The binder covers a patch of strands, loops and short helices on a Rieske domain-containing protein from Propionibacteriales. Aspartates and glutamates dot this surface, and a strand bearing leucine and isoleucine runs through it. The binder is a nanobody, a single antibody domain with three recognition loops, CDR1 to CDR3. All binding outcomes here are predictions drawn from modeled complexes, and neither structures nor outcomes have been measured.

Target sequence: MTAVEVATLDELVEGEALGIEIPGSEIEVALVRIGEEVFAITDECSHGKVRLSEGDVEVEQCRIECHLHGSRFDLRTGQALNLPATEPVPVYPTVIDGERILVDIDNPINNQEN

Starting nanobody sequence: QVQLVESGGSLVQPGGSLRLSCAASGRTSRIFQVGWFRQAPGKEREFVAAIRRRSGSTNYADSAKGRFTLSRDNTKNTVYLQMNSLKPDDTAVYYCAARNYYSSGFEPEEFQYWGQGTQVTVSS

Backbone model:
């Protein structure tokens, strides 16, 4: 597991996303805290024109909305839930170790077929 | 969405001290990190120090370590840079900057919001 520490739990406000430029990688993620769970979803919308982390988090539905065109993505699976987006985006496993949040960029949860 | 206003820049003698303030307004709840940069005449803007808003974790450039101290008051959305043992080489315009995201680098291009700057002059 090549998990990378990116933030501490107290740096996340429930219902808001934090954008992360993953150290040593070109991967960018949006971290979202819901309760004591943290989700990591790719931080780009519309071919990188906007950051998904700047969008609105829908805590009860576990979704994030792109503020540019209103497509929503499931934070657990990365599935696009409404148009204009039609394709899923990567989501990554997270580990909470004490207060540290680690993201496993090598093993996206929603790999095709796995 | 975020406005930053610096204050506290002044003329001071070598060995003196100053405290700079950066007050943030607007959509401040999303701010992850506030930093200070400086630009001397004819030089590039360079990193001085940064503080993470919620955790208070700090990073200092080598030129600042041991002489400058960051602190914050989140109830006022204000960050302070205490500068001690000032030298003529510290003469510059000091800029407050902020970003809503984590990055491991401290290049000016990695910061989203900027103040207008406050002049610090260290001279006899």
């Amino acid at each position: 597991m090549t998990a990378v520490e990116v933030a501490t739990l107290d740096e996340l406000v429930e219902g808001e996303a934090l954008g992360i430029e993953i150290p040593g990688s070109e991967i960018e993620v949006a971290l979202v805290r819901i309760g004591e769970e943290v989700f990591a979803i790719t931080d780009e919308c519309s071919h990188g024109k906007v950051r998904l982390s700047e969008g609105d988090v829908e805590v009860e539905q576990c979704r994030i909305e792109c503020h540019l065109h209103g497509s929503r993505f499931d934070l657990r699976t990365g599935q696009a839930l409404n148009l204009p987006a039609t394709e899923p985006v990567p989501v990554y496993p997270t580990v909470i170790d004490g207060e540290r949040i680690l993201v496993d960029i090598d093993n996206p949860i929603n790999n095709q077929e796995n | 969405q975020v406005q930053l206003v610096e204050s506290g820049g002044s003329l001071v003698q070598p060995g003196g001290s100053l405290r700079l303030s950066c007050a943030a307004s607007g959509r401040t709840s999303r701010i992850f990190q506030v930093g200070w940069f400086r630009q001397a005449p004819g030089k590039e803007r360079e990193f001085v120090a940064a503080i993470r808003r919620r955790s208070g974790s700090t990073n200092y450039a080598d030129s600042a370590k041991g002489r400058f101290t960051l602190s914050r008051d989140n109830t006022k959305n204000t960050v302070y840079l205490q500068m001690n043992s000032l030298k003529p080489d510290d003469t510059a315009v000091y800029y407050c900057a902020a970003r809503n995201y984590y990055s491991s680098g401290f290049e000016p291009e990695e910061f989203q919001y900027w103040g207008q700057g406050t002049q610090v002059t260290v001279s006899s």

Residues are numbered sequentially along each chain, without an antibody numbering scheme. In the starting model, the binder's CDR1 lies against target Glu11, Glu16 and Leu18, CDR2 meets Asp10, Glu11 and Val13, and CDR3 follows the strand from Gly19 to Glu21. Each mutant is made from the baseline, the best design so far, and compared with it.

## Mutant 1: Ser55His

Applied to this binder, Ser55His is predicted to be roughly neutral for binding. The serine, in CDR2, hydrogen-bonds to target Glu11 and rests against it. Histidine gives up that bond, but its larger ring lies against both Thr8 and Glu11. The added surface plausibly offsets the lost polar contact. The starting design remains the baseline.

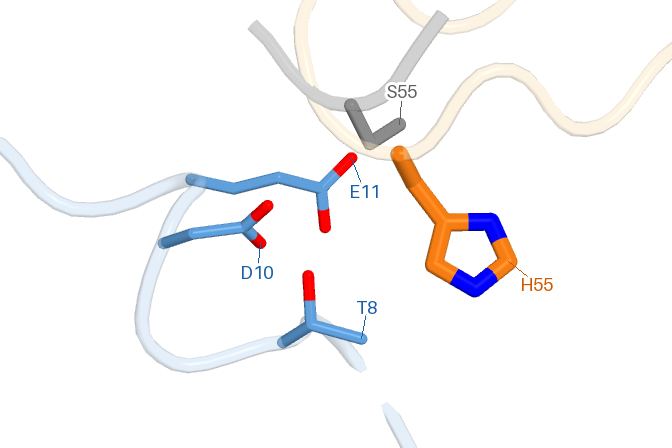
Ser55His beside target Thr8, Asp10 and Glu11, with the old side chain gray, the new one orange and the target's residues blue. Only one of the repeated predictions is pictured each time, with dashes for its possible hydrogen bonds; the discussion ignores those that don't recur across predictions.

## Mutant 2: Ser29Asn+Arg52Tyr+Tyr101His

For the Ser29Asn+Arg52Tyr+Tyr101His variant, the predicted verdict is a greatly impaired binder. In the baseline, Ser29 of CDR1 only grazes target Glu16, Arg52 of CDR2 forms a salt bridge with Glu11, and Tyr101 of CDR3 lies over Gly19 and Glu21. The mutant cannot be placed reliably on the target, so its new contacts are unknown. Tyrosine cannot replace arginine's charge, and histidine offers a smaller ring than tyrosine, but neither change can be blamed alone. The baseline stands.

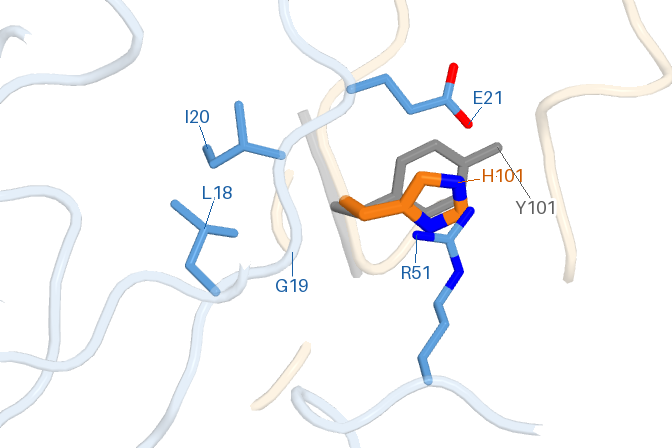
Tyr101His near target Gly19, Glu21 and Arg51, with the mutant laid onto the baseline's pose.

## Mutant 3: Ser29Ala+Arg52Tyr+Tyr102Gly

Ser29Ala+Arg52Tyr+Tyr102Gly appears in the model to impair binding severely. Besides altering the marginal Ser29, it again removes the charge facing target Glu11. Tyr102, in CDR3, makes backbone-to-backbone hydrogen bonds with target Gly19 and Glu21, while its ring rests on Ile20 and Pro23. Glycine could still form such bonds, but it removes the ring and may loosen the loop. No dependable pose emerges to separate these effects, and the mutant is set aside.

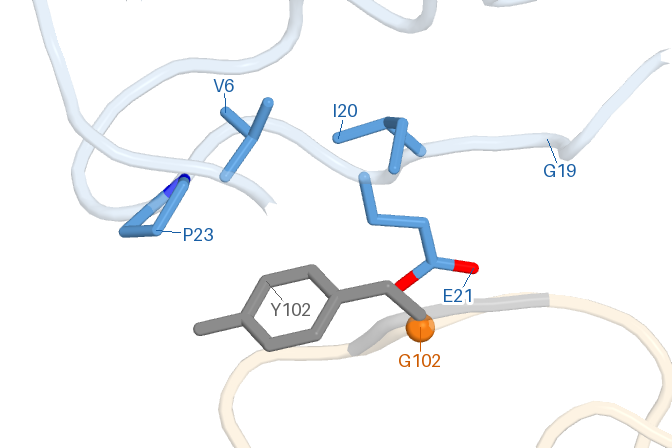
Tyr102Gly superimposed on the baseline's pose, near target Gly19, Ile20, Glu21 and Pro23.

## Mutant 4: Arg30Thr+Phe32Leu+Tyr101Asp

Arg30Thr+Phe32Leu+Tyr101Asp is predicted to be highly detrimental to binding. In CDR1, Arg30 pairs with target Glu16 and hydrogen-bonds to the backbone of Ser53, while Phe32 sits against Glu11 and Leu18. Threonine lacks arginine's reach and charge, and leucine lacks the flat aromatic face. Aspartate at 101 would put a negative charge where the tyrosine touches target Glu21. Any of these could contribute, since the mutant's placement is too uncertain to interpret. The baseline is unchanged.

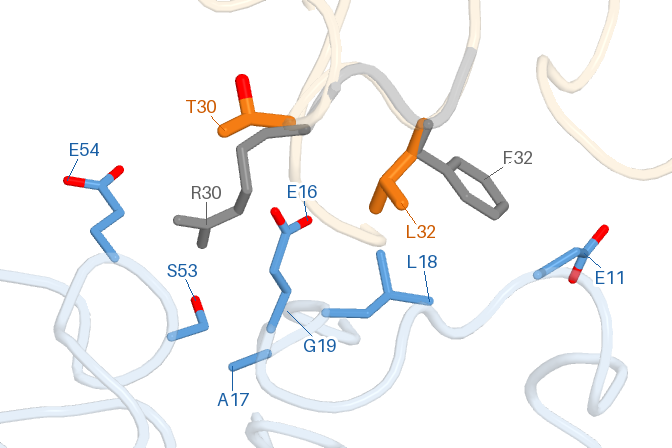
Arg30Thr and Phe32Leu laid onto the baseline's pose, with target Glu11, Glu16, Leu18 and Ser53.

## Mutant 5: Tyr102His

The computed verdict on Tyr102His is an impaired binder. Histidine preserves the backbone bonds to target Gly19 and Glu21, still touches Ile20, and adds a hydrogen bond to the backbone of Val6. It no longer reaches Pro23, and elsewhere binder Arg30 stops packing against Glu16. In this setting the new bond may not repay the lost packing, although the contacts do not establish a cause. Tyr102 stays in the baseline.

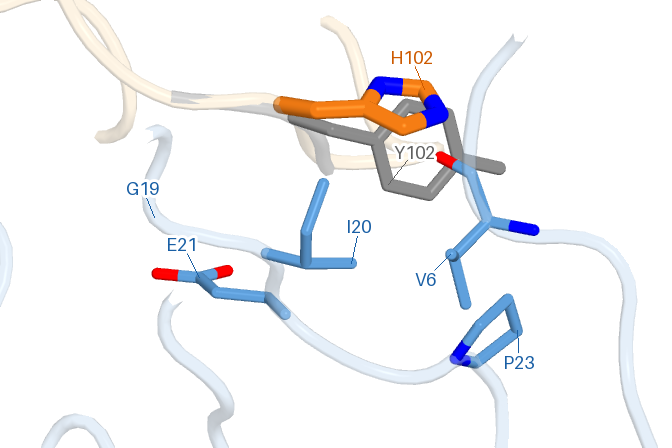
Tyr102His among target Val6, Gly19, Ile20, Glu21 and Pro23.

## Mutant 6: Ser29His+Asn100Ser+Tyr102Thr

Ser29His+Asn100Ser+Tyr102Thr appears, by prediction, to weaken binding greatly. Ser29 and the CDR3 residue Asn100 are both peripheral in the baseline, the latter just brushing target Leu18 and Gly19. Threonine at 102 replaces the ring on Ile20 and Pro23 with a short, branched side chain. That is the most visible loss, but lightly contacting residues can also shape a loop, and the model finds no convincing pose. None of these mutations is kept.

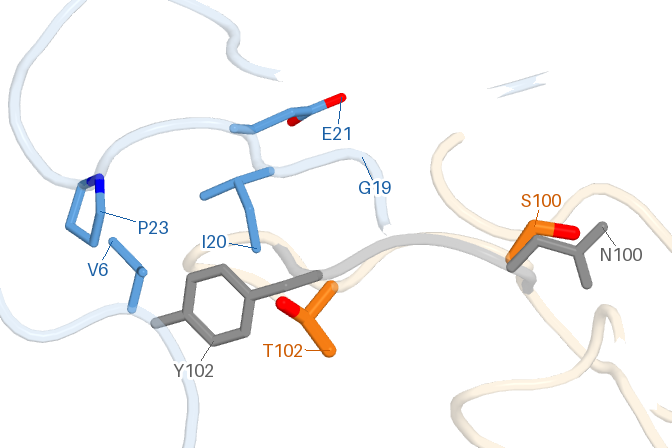
Tyr102Thr and Asn100Ser overlaid on the baseline's pose, beside target Gly19, Ile20, Glu21 and Pro23.

## Mutant 7: Glu110Arg

Applied to this binder, Glu110Arg is predicted to be beneficial for binding. Glu110, in CDR3, holds its negative charge close to that of target Glu21. Arginine forms a salt bridge with the same residue, so one substitution both removes a likely repulsion and supplies an attraction. This apparently outweighs the loss of packing between binder Arg30 and target Glu16. The mutant becomes the baseline.

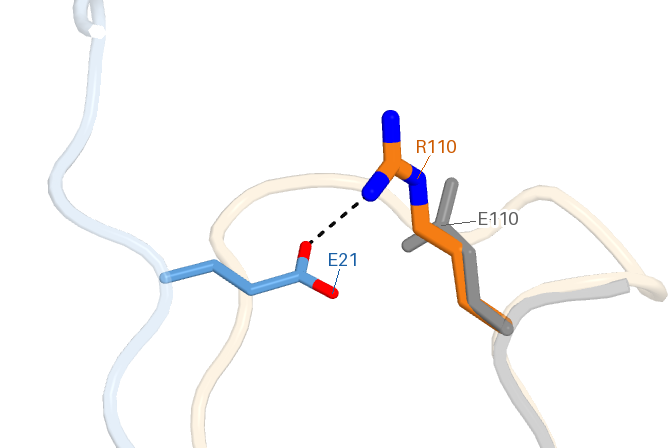
Glu110Arg facing target Glu21.

## Mutant 8: Phe32Leu+Tyr101Pro+Ser103Arg

For Phe32Leu+Tyr101Pro+Ser103Arg, the predicted verdict is a much poorer binder. It removes the aromatic rings that cover target Leu18 and Gly19, along with the serine in CDR3 that hydrogen-bonds to Glu21. Proline restricts the backbone just beside the segment that pairs with the target strand, and arginine may be too bulky for the serine's place despite its suitable charge. With no trustworthy pose, these remain conjectures. The baseline is retained.

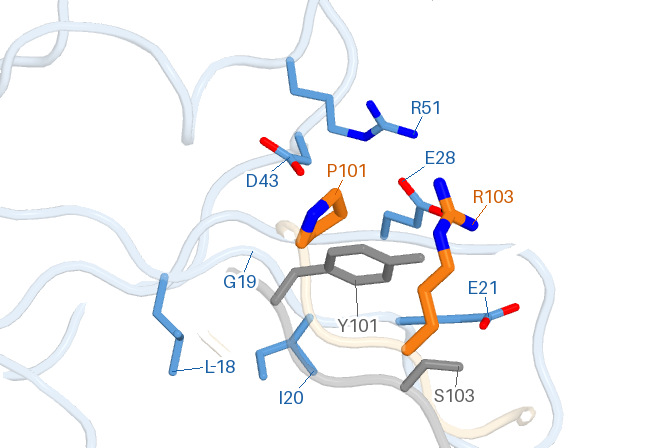
Tyr101Pro and Ser103Arg near target Leu18, Gly19, Glu21, Glu28 and Arg51.

## Mutant 9: Arg54Gly

Arg54Gly appears to have little effect on predicted binding. This CDR2 arginine lies against target Glu11 and Val13 without forming a salt bridge, whereas glycine only skims Asp10. Other contacts shift too. Binder Arg27 gains salt bridges to Glu16 and Asp56, and Ser29 hydrogen-bonds to Glu16. Meanwhile, binder Arg30, Ser55 and Ser104 give up contacts with target Ser53, Glu11 and Pro23, respectively. Gains and losses seem to balance, and the mutation is not adopted here.

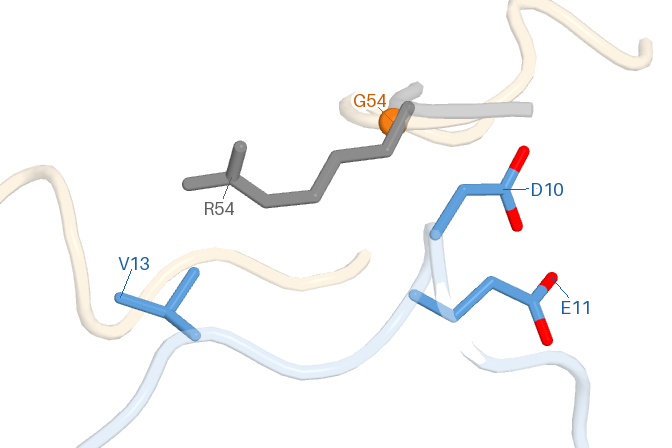
Arg54Gly beside target Asp10, Glu11 and Val13.

## Mutant 10: Arg30Tyr+Tyr101Asp+Arg110Met

Arg30Tyr+Tyr101Asp+Arg110Met is expected to be strongly detrimental to binding. It replaces the arginine that hydrogen-bonds to the backbone of target Ser53, removes the ring over Gly19 and Glu21, and abolishes the salt bridge to Glu21. Each mutation also makes the binder more negative, which should suit this acidic surface poorly. The model cannot settle on a pose, and the individual costs are unresolved. The baseline holds.

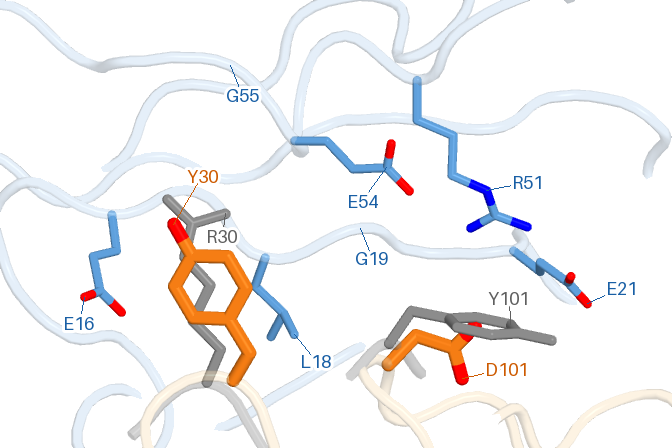
Arg30Tyr and Tyr101Asp placed on the baseline's pose, with target Glu16, Gly19, Glu21 and Glu54.

## Mutant 11: Ser29Gly+Arg30Ser+Arg54Gly

The modeled verdict on Ser29Gly+Arg30Ser+Arg54Gly is a severely impaired binder. It strips away the side chains near target Glu16, Ser53 and Val13, and no reliable complex results. Since Arg54Gly alone is tolerated, suspicion falls on the CDR1 mutations or on their combination with it. Losing both arginines while adding flexible glycines may leave the loops too weakly anchored. The mutant is not carried forward.

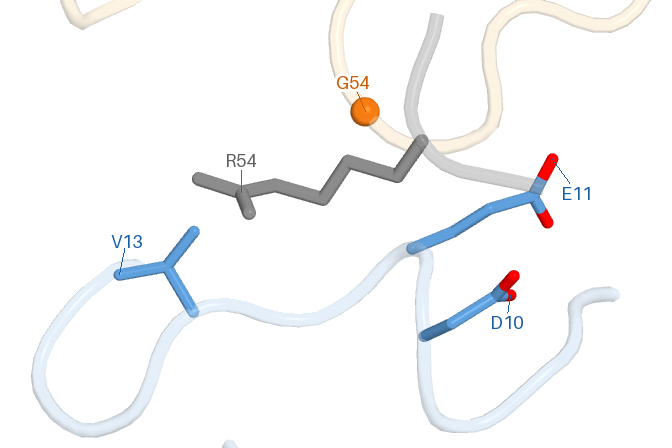
Arg54Gly in the triple mutant, with target Asp10, Glu11 and Val13.

## Mutant 12: Tyr102Leu

Tyr102Leu appears to leave predicted binding about the same. Leucine keeps the backbone bonds to target Gly19 and Glu21 and nestles against Leu18 and Ile20, in place of tyrosine's Ile20 and Pro23. Binder Arg54 gains polar contacts with Glu11 and Glu16, and Asn100 with Glu54, while Phe32, Tyr101 and Ser104 lose some packing. An aromatic ring thus seems dispensable at 102 in this setting. The baseline keeps its tyrosine.

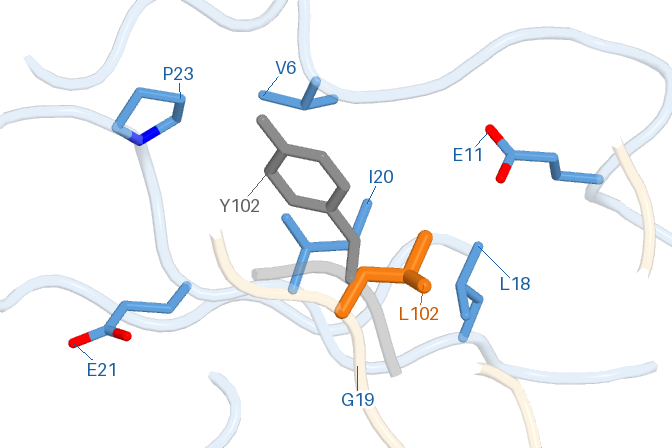
Tyr102Leu among target Leu18, Gly19, Ile20, Glu21 and Pro23.

## Mutant 13: Arg54Gly+Ser55His+Tyr102His

Applied to this binder, Arg54Gly+Ser55His+Tyr102His is predicted to be beneficial for binding. Gly54 gives up arginine's packing on target Glu11 and Val13. His55 trades serine's bond to Glu11 for hydrogen bonds to Thr8 and Asp10, including one from its own backbone to Asp10, and lies against Thr8 and Glu11. His102 loses the packing on Ile20 and Pro23 but retains the backbone pairing. As with Arg54Gly alone, binder Arg27 and Ser29 engage Glu16, Arg27 reaches Asp56, and Arg30 and Ser104 release Ser53 and Pro23.

None of these mutations helps singly, although both histidines were tried before Arg110 was present. One reading is that glycine gives CDR2 the freedom to seat His55 better. All three enter the baseline.

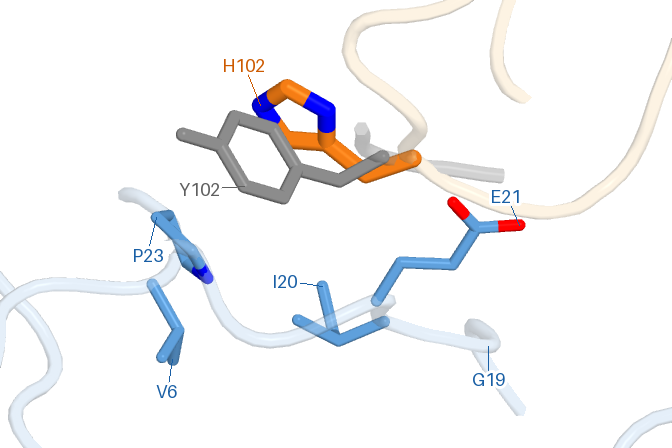
Tyr102His in the triple mutant, beside target Gly19, Ile20 and Glu21.

## Mutant 14: His102Lys

For His102Lys, the predicted verdict is a roughly equivalent binder. Lysine maintains the backbone pairing with target Gly19 and Glu21, runs along Ile20, hydrogen-bonds to the backbone of Val6 and forms a salt bridge with Glu11. Binder Arg30 also comes to rest on target Glu54. These additions bring no clear gain, perhaps because ordering and desolvating a flexible, charged side chain has its own cost. His102 remains.

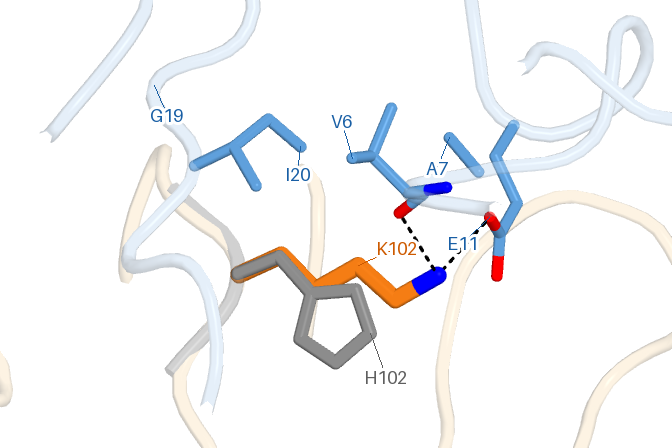
His102Lys with target Val6, Glu11, Gly19 and Ile20.

## Mutant 15: His55Ser

His55Ser appears in the model to impair binding. The restored serine only grazes target Asp10 and Glu11, giving up histidine's hydrogen bonds to Thr8 and Asp10 and its packing. Binder Arg53 also leaves Val13, and a new hydrogen bond from Tyr101 to target Glu28 does not seem to compensate. This reversion isolates His55 as a contributor in the present baseline, even though the same two residues are interchangeable in the starting design. His55 is kept.

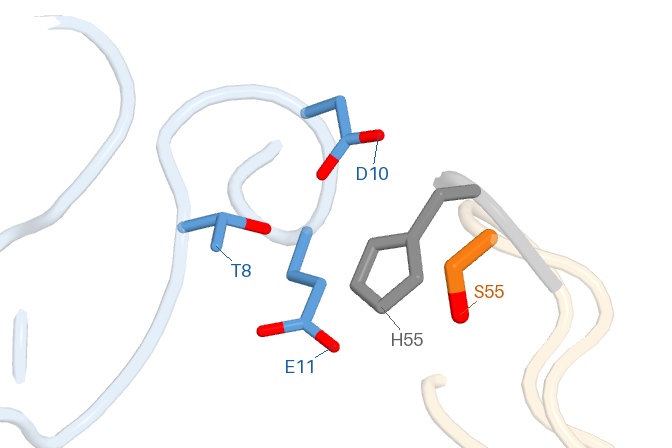
His55Ser near target Thr8, Asp10 and Glu11.

## Mutant 16: His55Lys

His55Lys is predicted to be about neutral for binding. Lysine keeps the hydrogen bond from its backbone to target Asp10 and replaces histidine's contacts at Thr8 and Glu11 with salt bridges to Asp10 and Glu99. Binder Arg30 again gains packing on Glu54. Charge pairing seems able to substitute for the ring's contacts, without surpassing them. The baseline is unchanged.

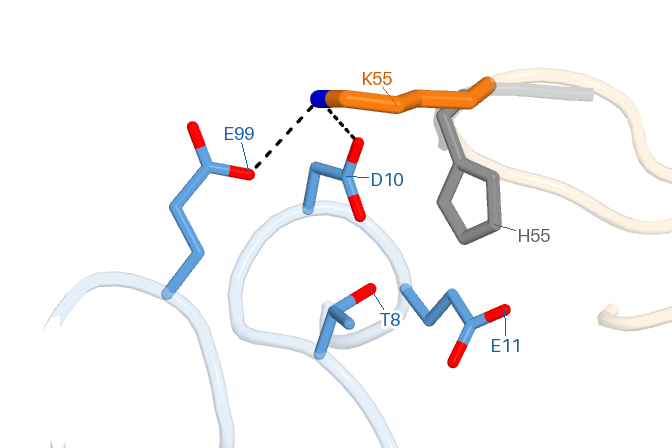
His55Lys with target Thr8, Asp10, Glu11 and Glu99.

## The design and its target

The best design overall is mutant 13, which carries Arg54Gly+Ser55His+Tyr102His+Glu110Arg relative to the start. It is predicted to bind far better than the starting nanobody, though confidence in its modeled interface is only moderate.

Final nanobody sequence: QVQLVESGGSLVQPGGSLRLSCAASGRTSRIFQVGWFRQAPGKEREFVAAIRRGHGSTNYADSAKGRFTLSRDNTKNTVYLQMNSLKPDDTAVYYCAARNYHSSGFEPERFQYWGQGTQVTVSS

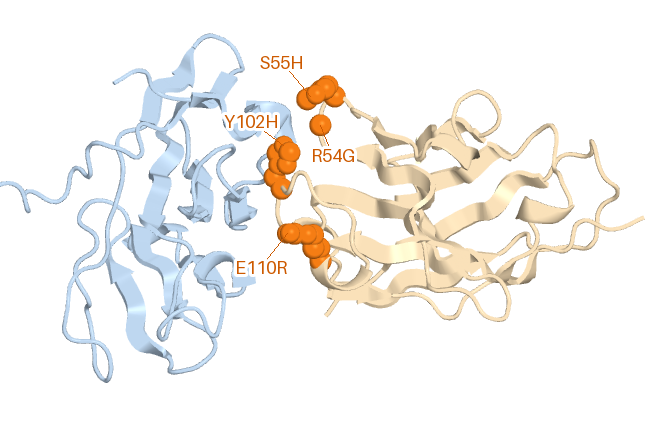
The whole final complex, with the target pale blue, the binder pale orange and the side chains that differ from the start as orange spheres.

The predictions favor a binder that meets the target's carboxylates with positive charge. The clearest case is arginine at 110, opposite target Glu21. In the final model, binder Arg27 and Arg30 also pair with Glu16 and Asp56, and Arg52 with Glu11. Placement matters, since Arg54 is dispensable and lysine at 102 adds no clear benefit.

Along the target strand, the predictions favor backbone pairing from binder positions 100 and 102, with Ser103 hydrogen-bonding to Glu21 and the rings of Phe32 and Tyr101 covering Leu18 and Gly19. Position 102 accommodates tyrosine, leucine, histidine or lysine, depending on context. With glycine at 54, position 55 does better with a longer polar side chain that reaches target Asp10, such as histidine or lysine, than with serine.

The models argue against negative charge near target Glu21, and against combinations that replace Arg30, Phe32, Arg52 or Tyr101. Those four positions are only ever changed alongside others, so their individual importance remains an inference.